Researcher: The target is a RiboL-PSP-HEPN domain-containing protein from Rhodobacterales: MLPVLKQMMMVNVQQEATILAGFEVNYSKTDEHPSGADRLFKVMMRFEFSLKEIGYCQTARNQNAEVDWDRFANESLGVPFFDAIKAAGDVNVLLQTPPKRQIVDGQGYLNWEQVGAVSNIQELIGSLRRVRNNLFHGGKSGDPDKDRNDELVGNALSLIDAILQHDHDLRMMFEGNY

The starting antibody Fv, numbered sequentially along each chain, is: VH: EVQLVESGGGLIQPGGSLRLSCVVSGFIVSRKFMSWIRQAPGKGLEWVSVILQSGRTFYADSVKGRFTISRDSSQNTLYLQMNSLRAEDTAVYYCARLQPPGSAWGQGTLVTVSS VL: DIQMTQSPSPLSASVGDRVTITCQASQDISYRLNWYQQKPGKAPKLLIHDASNLEAGVPSRFSGSGSGTDFTFTISSLQPEDIATYYCQQDRTFSQTFGGGTKVEIK

The two are predicted to dock like this:
């Protein structure tokens, strides 16, 4: 964490105590998030920004820019990277027991769908994105399986580290020395 | 099969302007960091400028405000607009993709700034 | 901009000699240092990236080491075809500055 951001966060905590002060919120369910989740959010913010800066972006609705994850997976990483990451053994949880999908089932209930083992780089990148999405969008609030969630976050960070070692342009942009 | 071909060099008076072009084949310029590097006669290599895939640009202090790097993705061409030229800008100018694997360089184009 | 200082410049050696070129950065550049070879009248050629990683097709007599501010390039046994000027270059920042070069000559 950059020193300037840490100082701003400390000031913002005091202001946050004033903002929303009319609500009695039990944040303990959010505070029960996996080890490394805060680092993953910061890392993902830099990672996605950097992907767009090195040209892996596409046009979404109303010309909004979003990351072109499929093109990144295919053009930068590909089968050789996928074979190497499998052989390294650092992300086995993402590969073998990837994060579940949160769905609305046929009865209209919020539920979880199992996802089979990852068989290609696009599915591995999809699993990376799902770790972040499940945490950020509240799907894991109060989840009792902390050990598994810690493994998923750890694997996500390990995968990003391997990607940054692989893609020179991405790493240069990610490091932020401009 | 990668080729980078610079053109647009020549003799110019101080204060003048030139635009260098670099036509690229074998890869897409908008998908790589693309750079200009120069080498004065008998001297070392000097980094000049880079353009990122996003269009973000960076310049050496010696050329900031005078030189502008750009590209035309439809023609797969990199440009360097050089204004307010000085004698110390005299050099062979290379376009390059500096990032591994390997590097790809053009043959260079000579710019001479002399009265 | 980060200043890159190479030494020696120039360098004379005999065929078969071990040749060592050093490069010093004005600030910490981690491992982000590359080595280029330039023969007269030719564009530079990348030999080593990220301080120590040989490019494909580069003979194993070439090697690089170092991190932080101090880096070393070595030719273990100088060959006649290695006569060239060698440059270090940092890419820790987008101002990808080069060293001043070391011209290697045969005695």
């Amino acid at each position: 964490m950059l020193p300037v951001l840490k100082q701003m966060m400390m000031v913002n905590v005091q202001q946050e105590a004033t903002i929303l002060a009319g609500f009695e919120v039990n944040y303990s369910k959010t505070d029960e998030h996996p080890s490394g989740a805060d680092r993953l959010f910061k890392v993902m913010m830099r990672f996605e920004f950097s992907l767009k800066e090195i040209g892996y972006c596409q046009t979404a609705r109303n010309q909004n820019a979003e990351v072109d994850w499929d093109r990144f997976a295919n053009e930068s990483l590909g089968v050789p990277f996928f074979d190497a990451i499998k052989a390294a053994g650092d992300v086995n949880v993402l590969l073998q027991t990837p994060p579940k999908r949160q769905i609305v089932d046929g009865q209209g209930y919020l539920n979880w769908e199992q996802v089979g083992a990852v068989s290609n780089i696009q599915e591995l990148i999809g699993s990376l994105r799902r770790v972040r999405n499940n945490l950020f969008h509240g799907g894991k609030s109060g989840d009792p399986d902390k050990d598994r969630n810690d493994e998923l976050v750890g694997n996500a960070l390990s995968l990003i580290d391997a990607i940054l070692q692989h893609d020179h342009d991405l790493r240069m942009m990610f490091e932020g020395n401009y | 099969e990668v080729q980078l071909v610079e053109s647009g060099g020549g003799l110019i008076q101080p204060g003048g302007s030139l635009r260098l072009s670099c036509v690229v084949s074998g890869f897409i310029v908008s998908r790589k960091f693309m750079s200009w590097i120069r080498q004065a006669p008998g001297k070392g290599l000097e980094w000049v400028s880079v353009i990122l895939q996003s269009g973000r640009t960076f310049y050496a202090d010696s050329v900031k405000g005078r030189f502008t790097i750009s590209r035309d993705s439809s023609q797969n061409t990199l440009y360097l607009q050089m204004n307010s030229l000085r004698a110390e800008d005299t050099a062979v100018y290379y376009c390059a993709r500096l990032q591994p694997p390997g590097s790809a360089w053009g043959q260079g184009t000579l710019v001479t700034v002399s009265s | 901009d980060i200043q890159m200082t190479q030494s020696p410049s120039p360098l004379s050696a005999s065929v078969g000699d071990r040749v060592t070129i050093t490069c010093q950065a004005s600030q910490d550049i981690s491992y982000r240092l590359n080595w280029y070879q330039q023969k007269p009248g030719k564009a530079p050629k990348l030999l080593i990236h990220d301080a120590s990683n040989l490019e494909a097709g580069v003979p194993s007599r070439f090697s690089g080491s170092g991190s932080g501010t101090d880096f070393t390039f070595t030719i273990s046994s100088l060959q006649p075809e290695d006569i060239a000027t060698y440059y270090c270059q940092q890419d820790r920042t987008f101002s990808q500055t080069f060293g001043g070069g070391t011209k290697v000559e045969i005695k």

Modeller: All structures and binding effects here are predictions from computer-built interfaces, not measurements.

Researcher: What does heavy I28T do? I28 sits in CDR-H1 and has no consistent contact with the target.

Modeller: Predicted binding is essentially unchanged, so the parent sequence stays. Threonine makes no steady contact either, which probably explains why a smaller, more polar side chain matters so little.

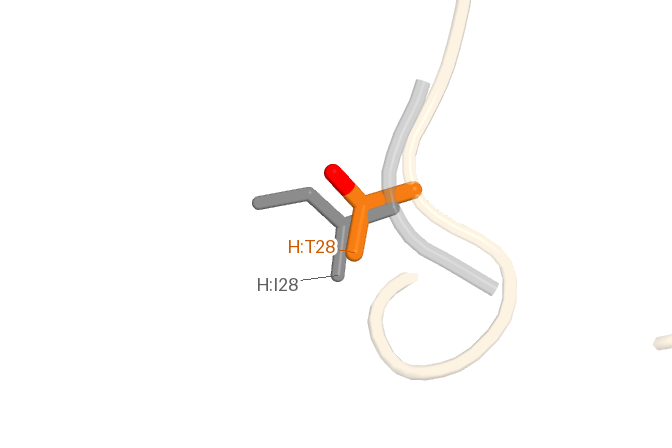
Heavy I28T, with no target residue near enough to draw; close-ups show old side chains in gray, new ones in orange and target residues in blue. Each close-up shows one of several predicted models, with close polar atoms joined by dashes; the discussion ignores those that don't recur across predictions.

Researcher: How about heavy F58S with light R92G? F58 in CDR-H2 rests against target Y178, and R92 in CDR-L3 forms a salt bridge with target E175.

Modeller: This variant is predicted to bind far worse and is dropped. No reliable binding arrangement emerges, so its contacts are unknown. Losing an aromatic contact, losing a charge pair or loosening the loop with glycine could each contribute, and their effects cannot be separated.

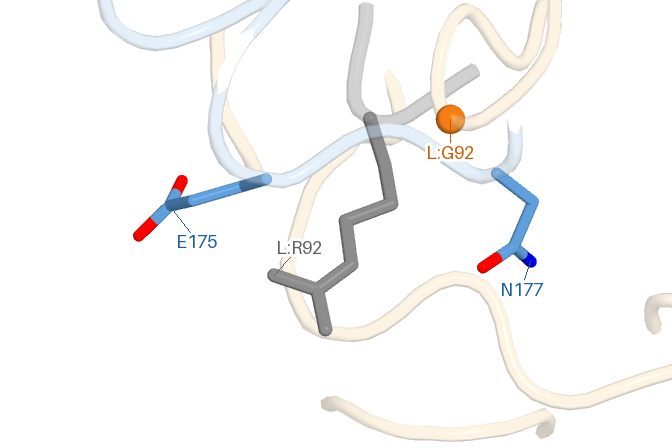
Light R92G, shown with target E175 and N177.

Researcher: Light H49 is a framework residue that just grazes target H168. What happens with H49L?

Modeller: The modelled interface is about as good as before, and histidine stays. Leucine packs against H168, and heavy Q99 now does too, but the added contact brings no clear benefit.

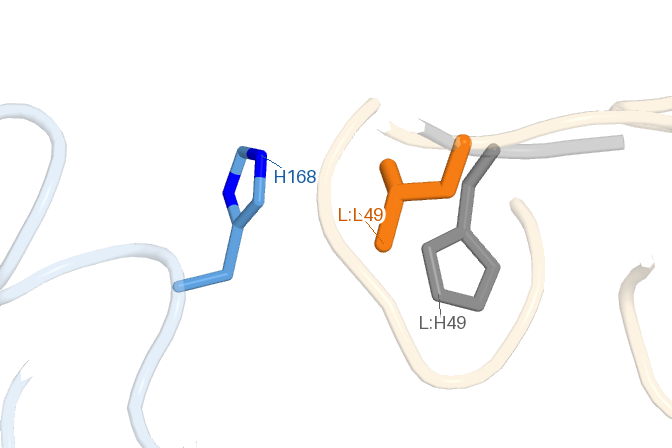
Light H49L beside target H168.

Researcher: Heavy Q99 in CDR-H3 only brushes target H168, D169 and M172. And if it becomes leucine, Q99L?

Modeller: That is expected to enhance affinity, and the variant becomes the parent sequence. Leucine settles against those same helix residues. Its nonpolar side chain probably suits the histidine ring and the methionine better than an amide, which is costly to bury without hydrogen-bond partners. Elsewhere, light R32 now packs against target R171, and light R92 gains a backbone hydrogen bond with target N177.

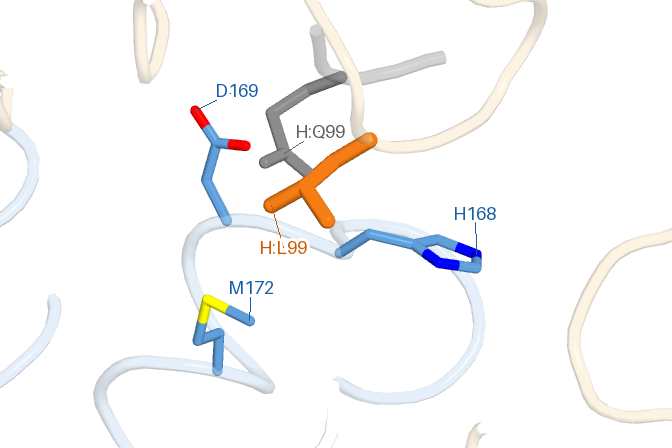
Heavy Q99L with target H168, D169 and M172.

Researcher: What about heavy I28P/S30D? Neither of these CDR-H1 residues touches the target consistently.

Modeller: Predicted binding is stronger, and both substitutions are carried forward. The new residues make no steady target contact either, so the contacts do not explain the gain. Proline might stiffen the loop, or aspartate might shift its charge favorably, but neither can be credited alone.

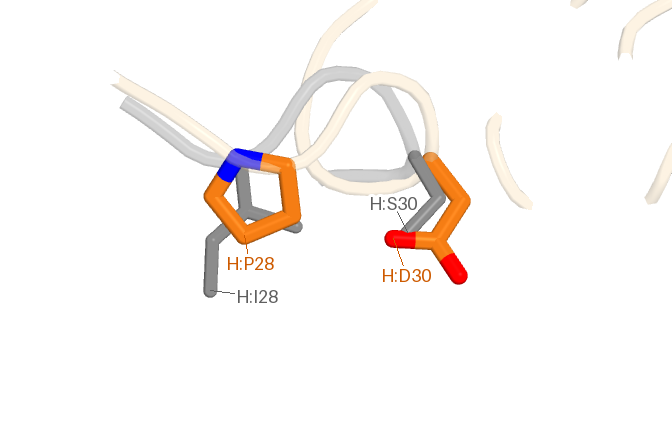
Heavy I28P/S30D, with no target residue close enough to draw.

Researcher: Heavy S54 in CDR-H2 nestles against target E53, with hydrogen bonds that include a backbone-to-backbone one. How does S54Y fare?

Modeller: The modelled interface deteriorates, so serine is kept. Tyrosine gives up the E53 contacts and lies against target K52, G55 and C57, while light H49 comes to rest on target H168. The ring may be too large for the space beside E53.

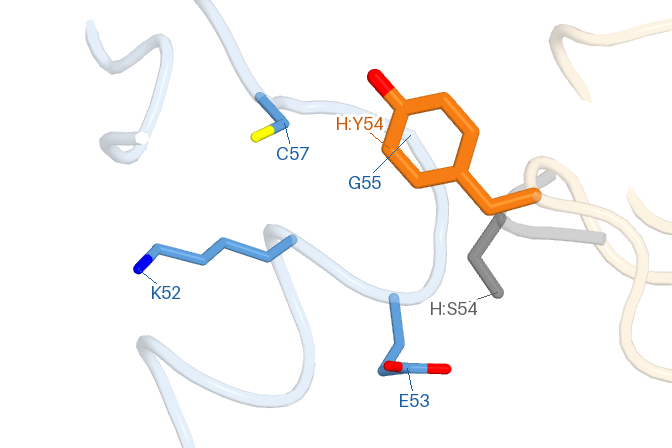
Heavy S54Y among target K52, E53, G55 and C57.

Researcher: Its neighbor, heavy Q53, packs against target I54 and G55, and hydrogen-bonds to the I54 backbone and to target D169. What does Q53N change?

Modeller: It is predicted to bind worse, and the parent sequence stands. Asparagine keeps the I54 interactions but loses G55 and the bond to D169, and light H49 again meets target H168. The amide is the same but the side chain is a carbon shorter, so it probably cannot span the gap between I54 and D169.

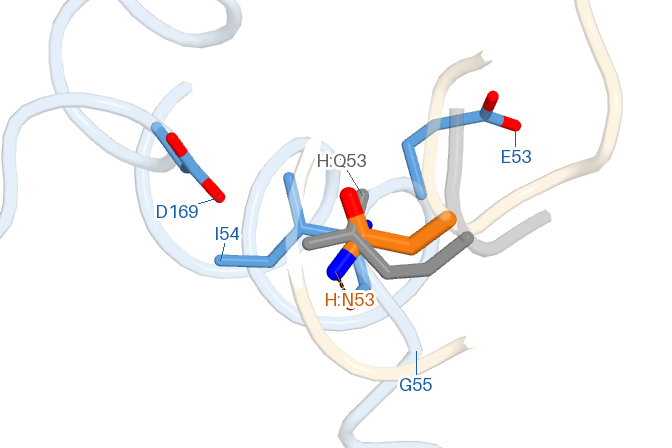
Heavy Q53N with target E53, I54, G55 and D169.

Researcher: Heavy F33 in CDR-H1 lies against target I54, D169 and M172, with a backbone hydrogen bond to D169. What is the effect of F33G?

Modeller: Predicted binding is much weaker, and phenylalanine stays. The complex has no dependable modelled pose. The likely cause is the gap left by a ring that covers nonpolar I54 and M172, though glycine could also make the binder's backbone too flexible.

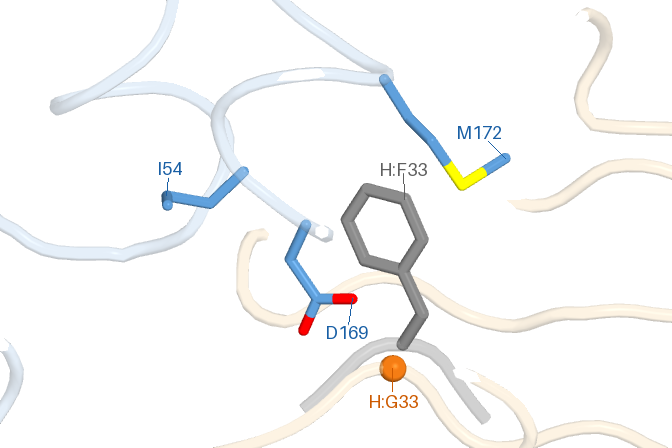
Heavy F33G with target I54, D169 and M172.

Researcher: Suppose heavy S54, with its hydrogen bonds to target E53, is changed to isoleucine, S54I.

Modeller: Expected affinity hardly moves, and the substitution is not adopted. Isoleucine packs against E53 without the hydrogen bonds, and heavy R56 gains contact with target Y178. Those bonds therefore seem replaceable, which suggests that tyrosine's trouble is its bulk or its displacement from E53.

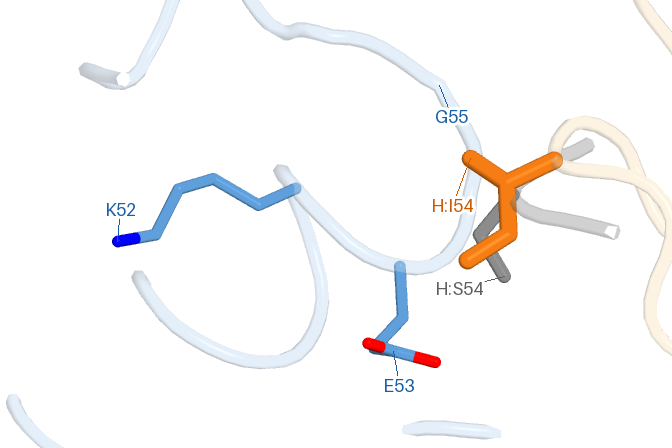
Heavy S54I near target K52, E53 and G55.

Researcher: Heavy P100 in CDR-H3 sits against target H168. How does P100Q compare?

Modeller: It is expected to reduce affinity, so proline remains. Glutamine finds no steady contact, and neighboring heavy L99 loses touch with target D169, although light R92 now packs against target N177. Proline probably provides both a compact surface for the histidine and a constraint on the loop's shape.

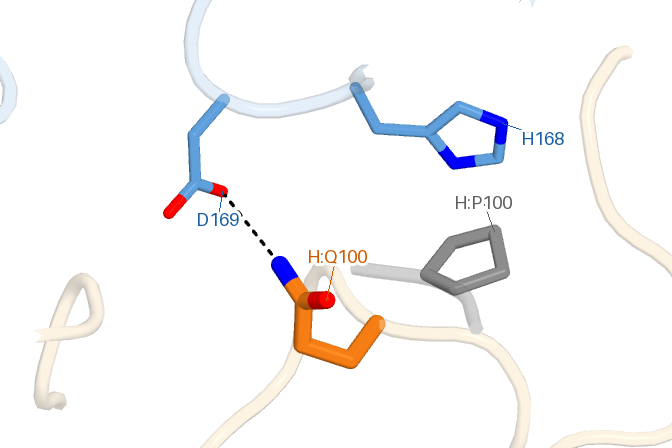
Heavy P100Q with target H168 and D169.

Researcher: What about heavy S54N with light R32Y? S54 hydrogen-bonds to target E53. R32 in CDR-L1 forms a salt bridge with target E175, but also presses against the like-charged target R171.

Modeller: The pair is predicted to bind better and gives the new parent sequence. Heavy N54 keeps hydrogen bonds to E53, including the backbone pairing. Light Y32 packs against target L2, P3, R171 and E175 and hydrogen-bonds to E175, plausibly keeping a polar link while removing the repulsion. Neither substitution is seen alone, so the credit cannot be divided.

The surroundings shift as well. Heavy L52 meets target M173, heavy R56 trades its E53 salt bridge for a hydrogen bond to target Y178, and heavy P100 gains a backbone hydrogen bond with target H168. Heavy F33 leaves target I54, and light R92 loses its bond to target N177.

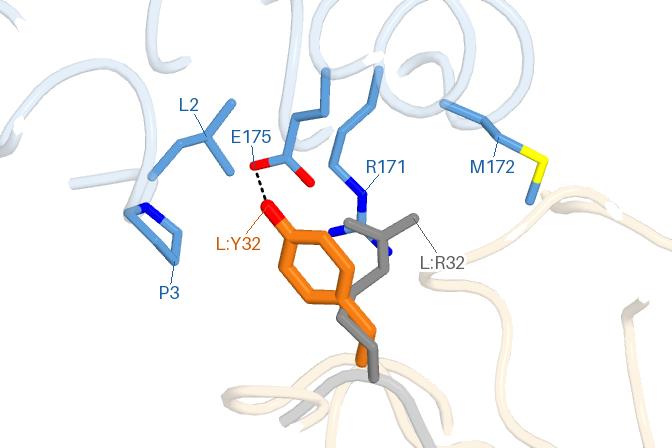
Light R32Y with target L2, P3, R171, M172 and E175.

Researcher: Light Q96 in CDR-L3 makes only glancing contact with target M172. What comes of Q96F?

Modeller: Predicted binding stays about level, and glutamine is retained. The ring does pack against M172, but heavy L52 loses target M173, and light F94 loses its contact with target G176 and its backbone bond with N177. The gain and the losses may cancel.

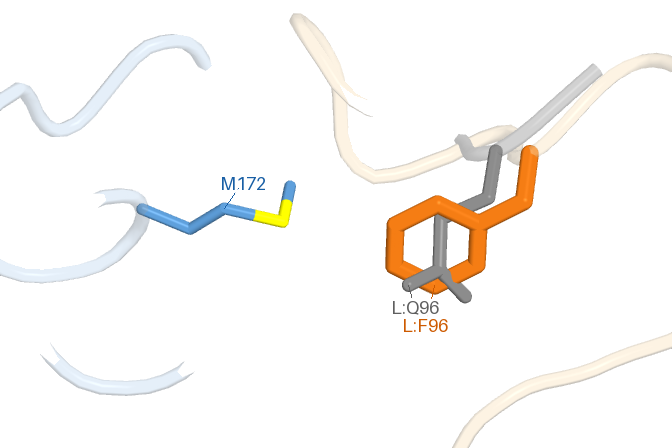
Light Q96F beside target M172.

Researcher: Light D50 in CDR-L2 forms a salt bridge with target R171. What happens with D50N?

Modeller: The modelled interface improves, and N50 joins the parent sequence. Asparagine hydrogen-bonds to target H168 and to the backbone of target Q165. Unlike a charged aspartate, its amide can donate hydrogen bonds as well as accept them, which may be worth more here than the salt bridge. Light D91 adds a backbone hydrogen bond with R171, light Y31 meets Q165 and heavy P101 meets target D167, while heavy L99 slips away from target D169 and M172.

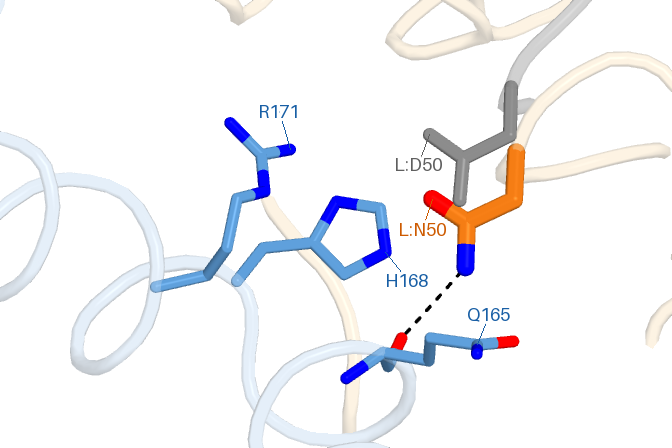
Light D50N with target Q165, H168 and R171.

Researcher: Light D91 in CDR-L3 hydrogen-bonds to target H168, and holds target R171 through a salt bridge and a backbone hydrogen bond. How does D91L do?

Modeller: Predicted binding is far weaker, so aspartate stays. Leucine keeps only the backbone bond. Heavy L99 regains target D169 and M172, but heavy R31 stops packing against target R71, heavy R56 loses its bond to Y178, and heavy P101 leaves D167. With light position 50 already neutral, removing this carboxylate probably leaves R171 without a countercharge from the binder.

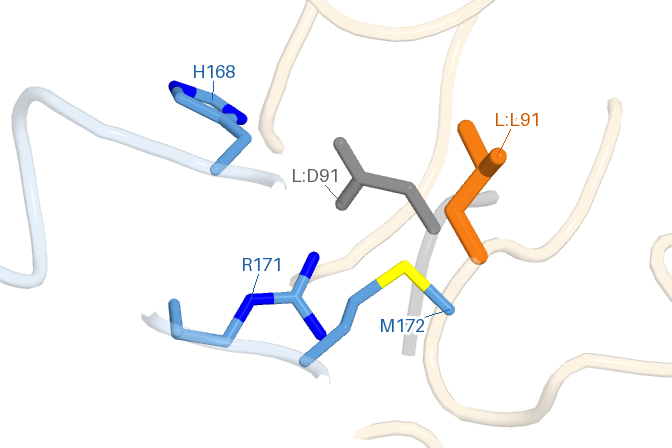
Light D91L with target H168, R171 and M172.

Researcher: Which design comes out best overall?

Modeller: The one with heavy I28P/S30D/S54N/Q99L and light R32Y/D50N. It is predicted to bind far better than the starting antibody, and its interface is modelled with confidence.

Its sequence is: VH: EVQLVESGGGLIQPGGSLRLSCVVSGFPVDRKFMSWIRQAPGKGLEWVSVILQNGRTFYADSVKGRFTISRDSSQNTLYLQMNSLRAEDTAVYYCARLLPPGSAWGQGTLVTVSS VL: DIQMTQSPSPLSASVGDRVTITCQASQDISYYLNWYQQKPGKAPKLLIHNASNLEAGVPSRFSGSGSGTDFTFTISSLQPEDIATYYCQQDRTFSQTFGGGTKVEIK

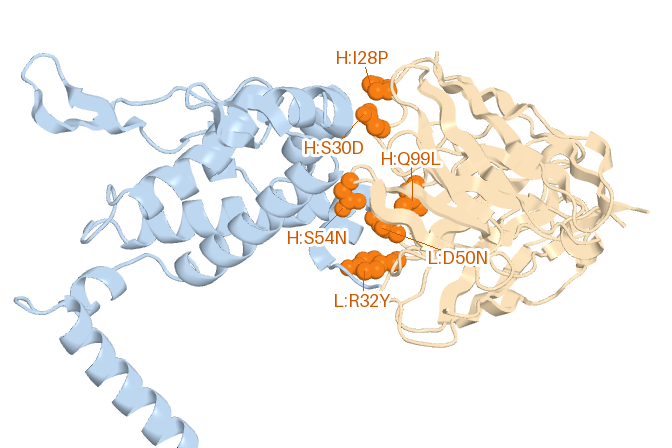
The whole final complex, with the target in pale blue, the binder in pale orange and side chains that differ from the start as orange spheres.

Researcher: So what does this target want from a binder?

Modeller: The predictions favor a mixed nonpolar and polar surface along the target's Q165 to Y178 stretch. Target H168 suits leucine and proline at heavy 99 and 100, and a neutral amide at light 50. Target R171 appears to need an acid at light 91. Tyrosine at light 32 fits against R171 and E175, though its benefit is seen only together with heavy N54.

Aromatic residues cover much of the rest: heavy F33 on target D169 and M172, light F94 on M172 and the G176 to Y178 loop, and heavy F58 on Y178. Heavy 53 favors glutamine's reach to target D169, while heavy 54 accepts serine, asparagine or isoleucine beside target E53.

The predictions argue against stripping heavy F33, removing heavy F58 and light R92 together, shortening heavy Q53, or putting tyrosine at heavy 54, glutamine at heavy 100 or leucine at light 91. Extra nonpolar contact at light 49 or 96 brings no expected gain.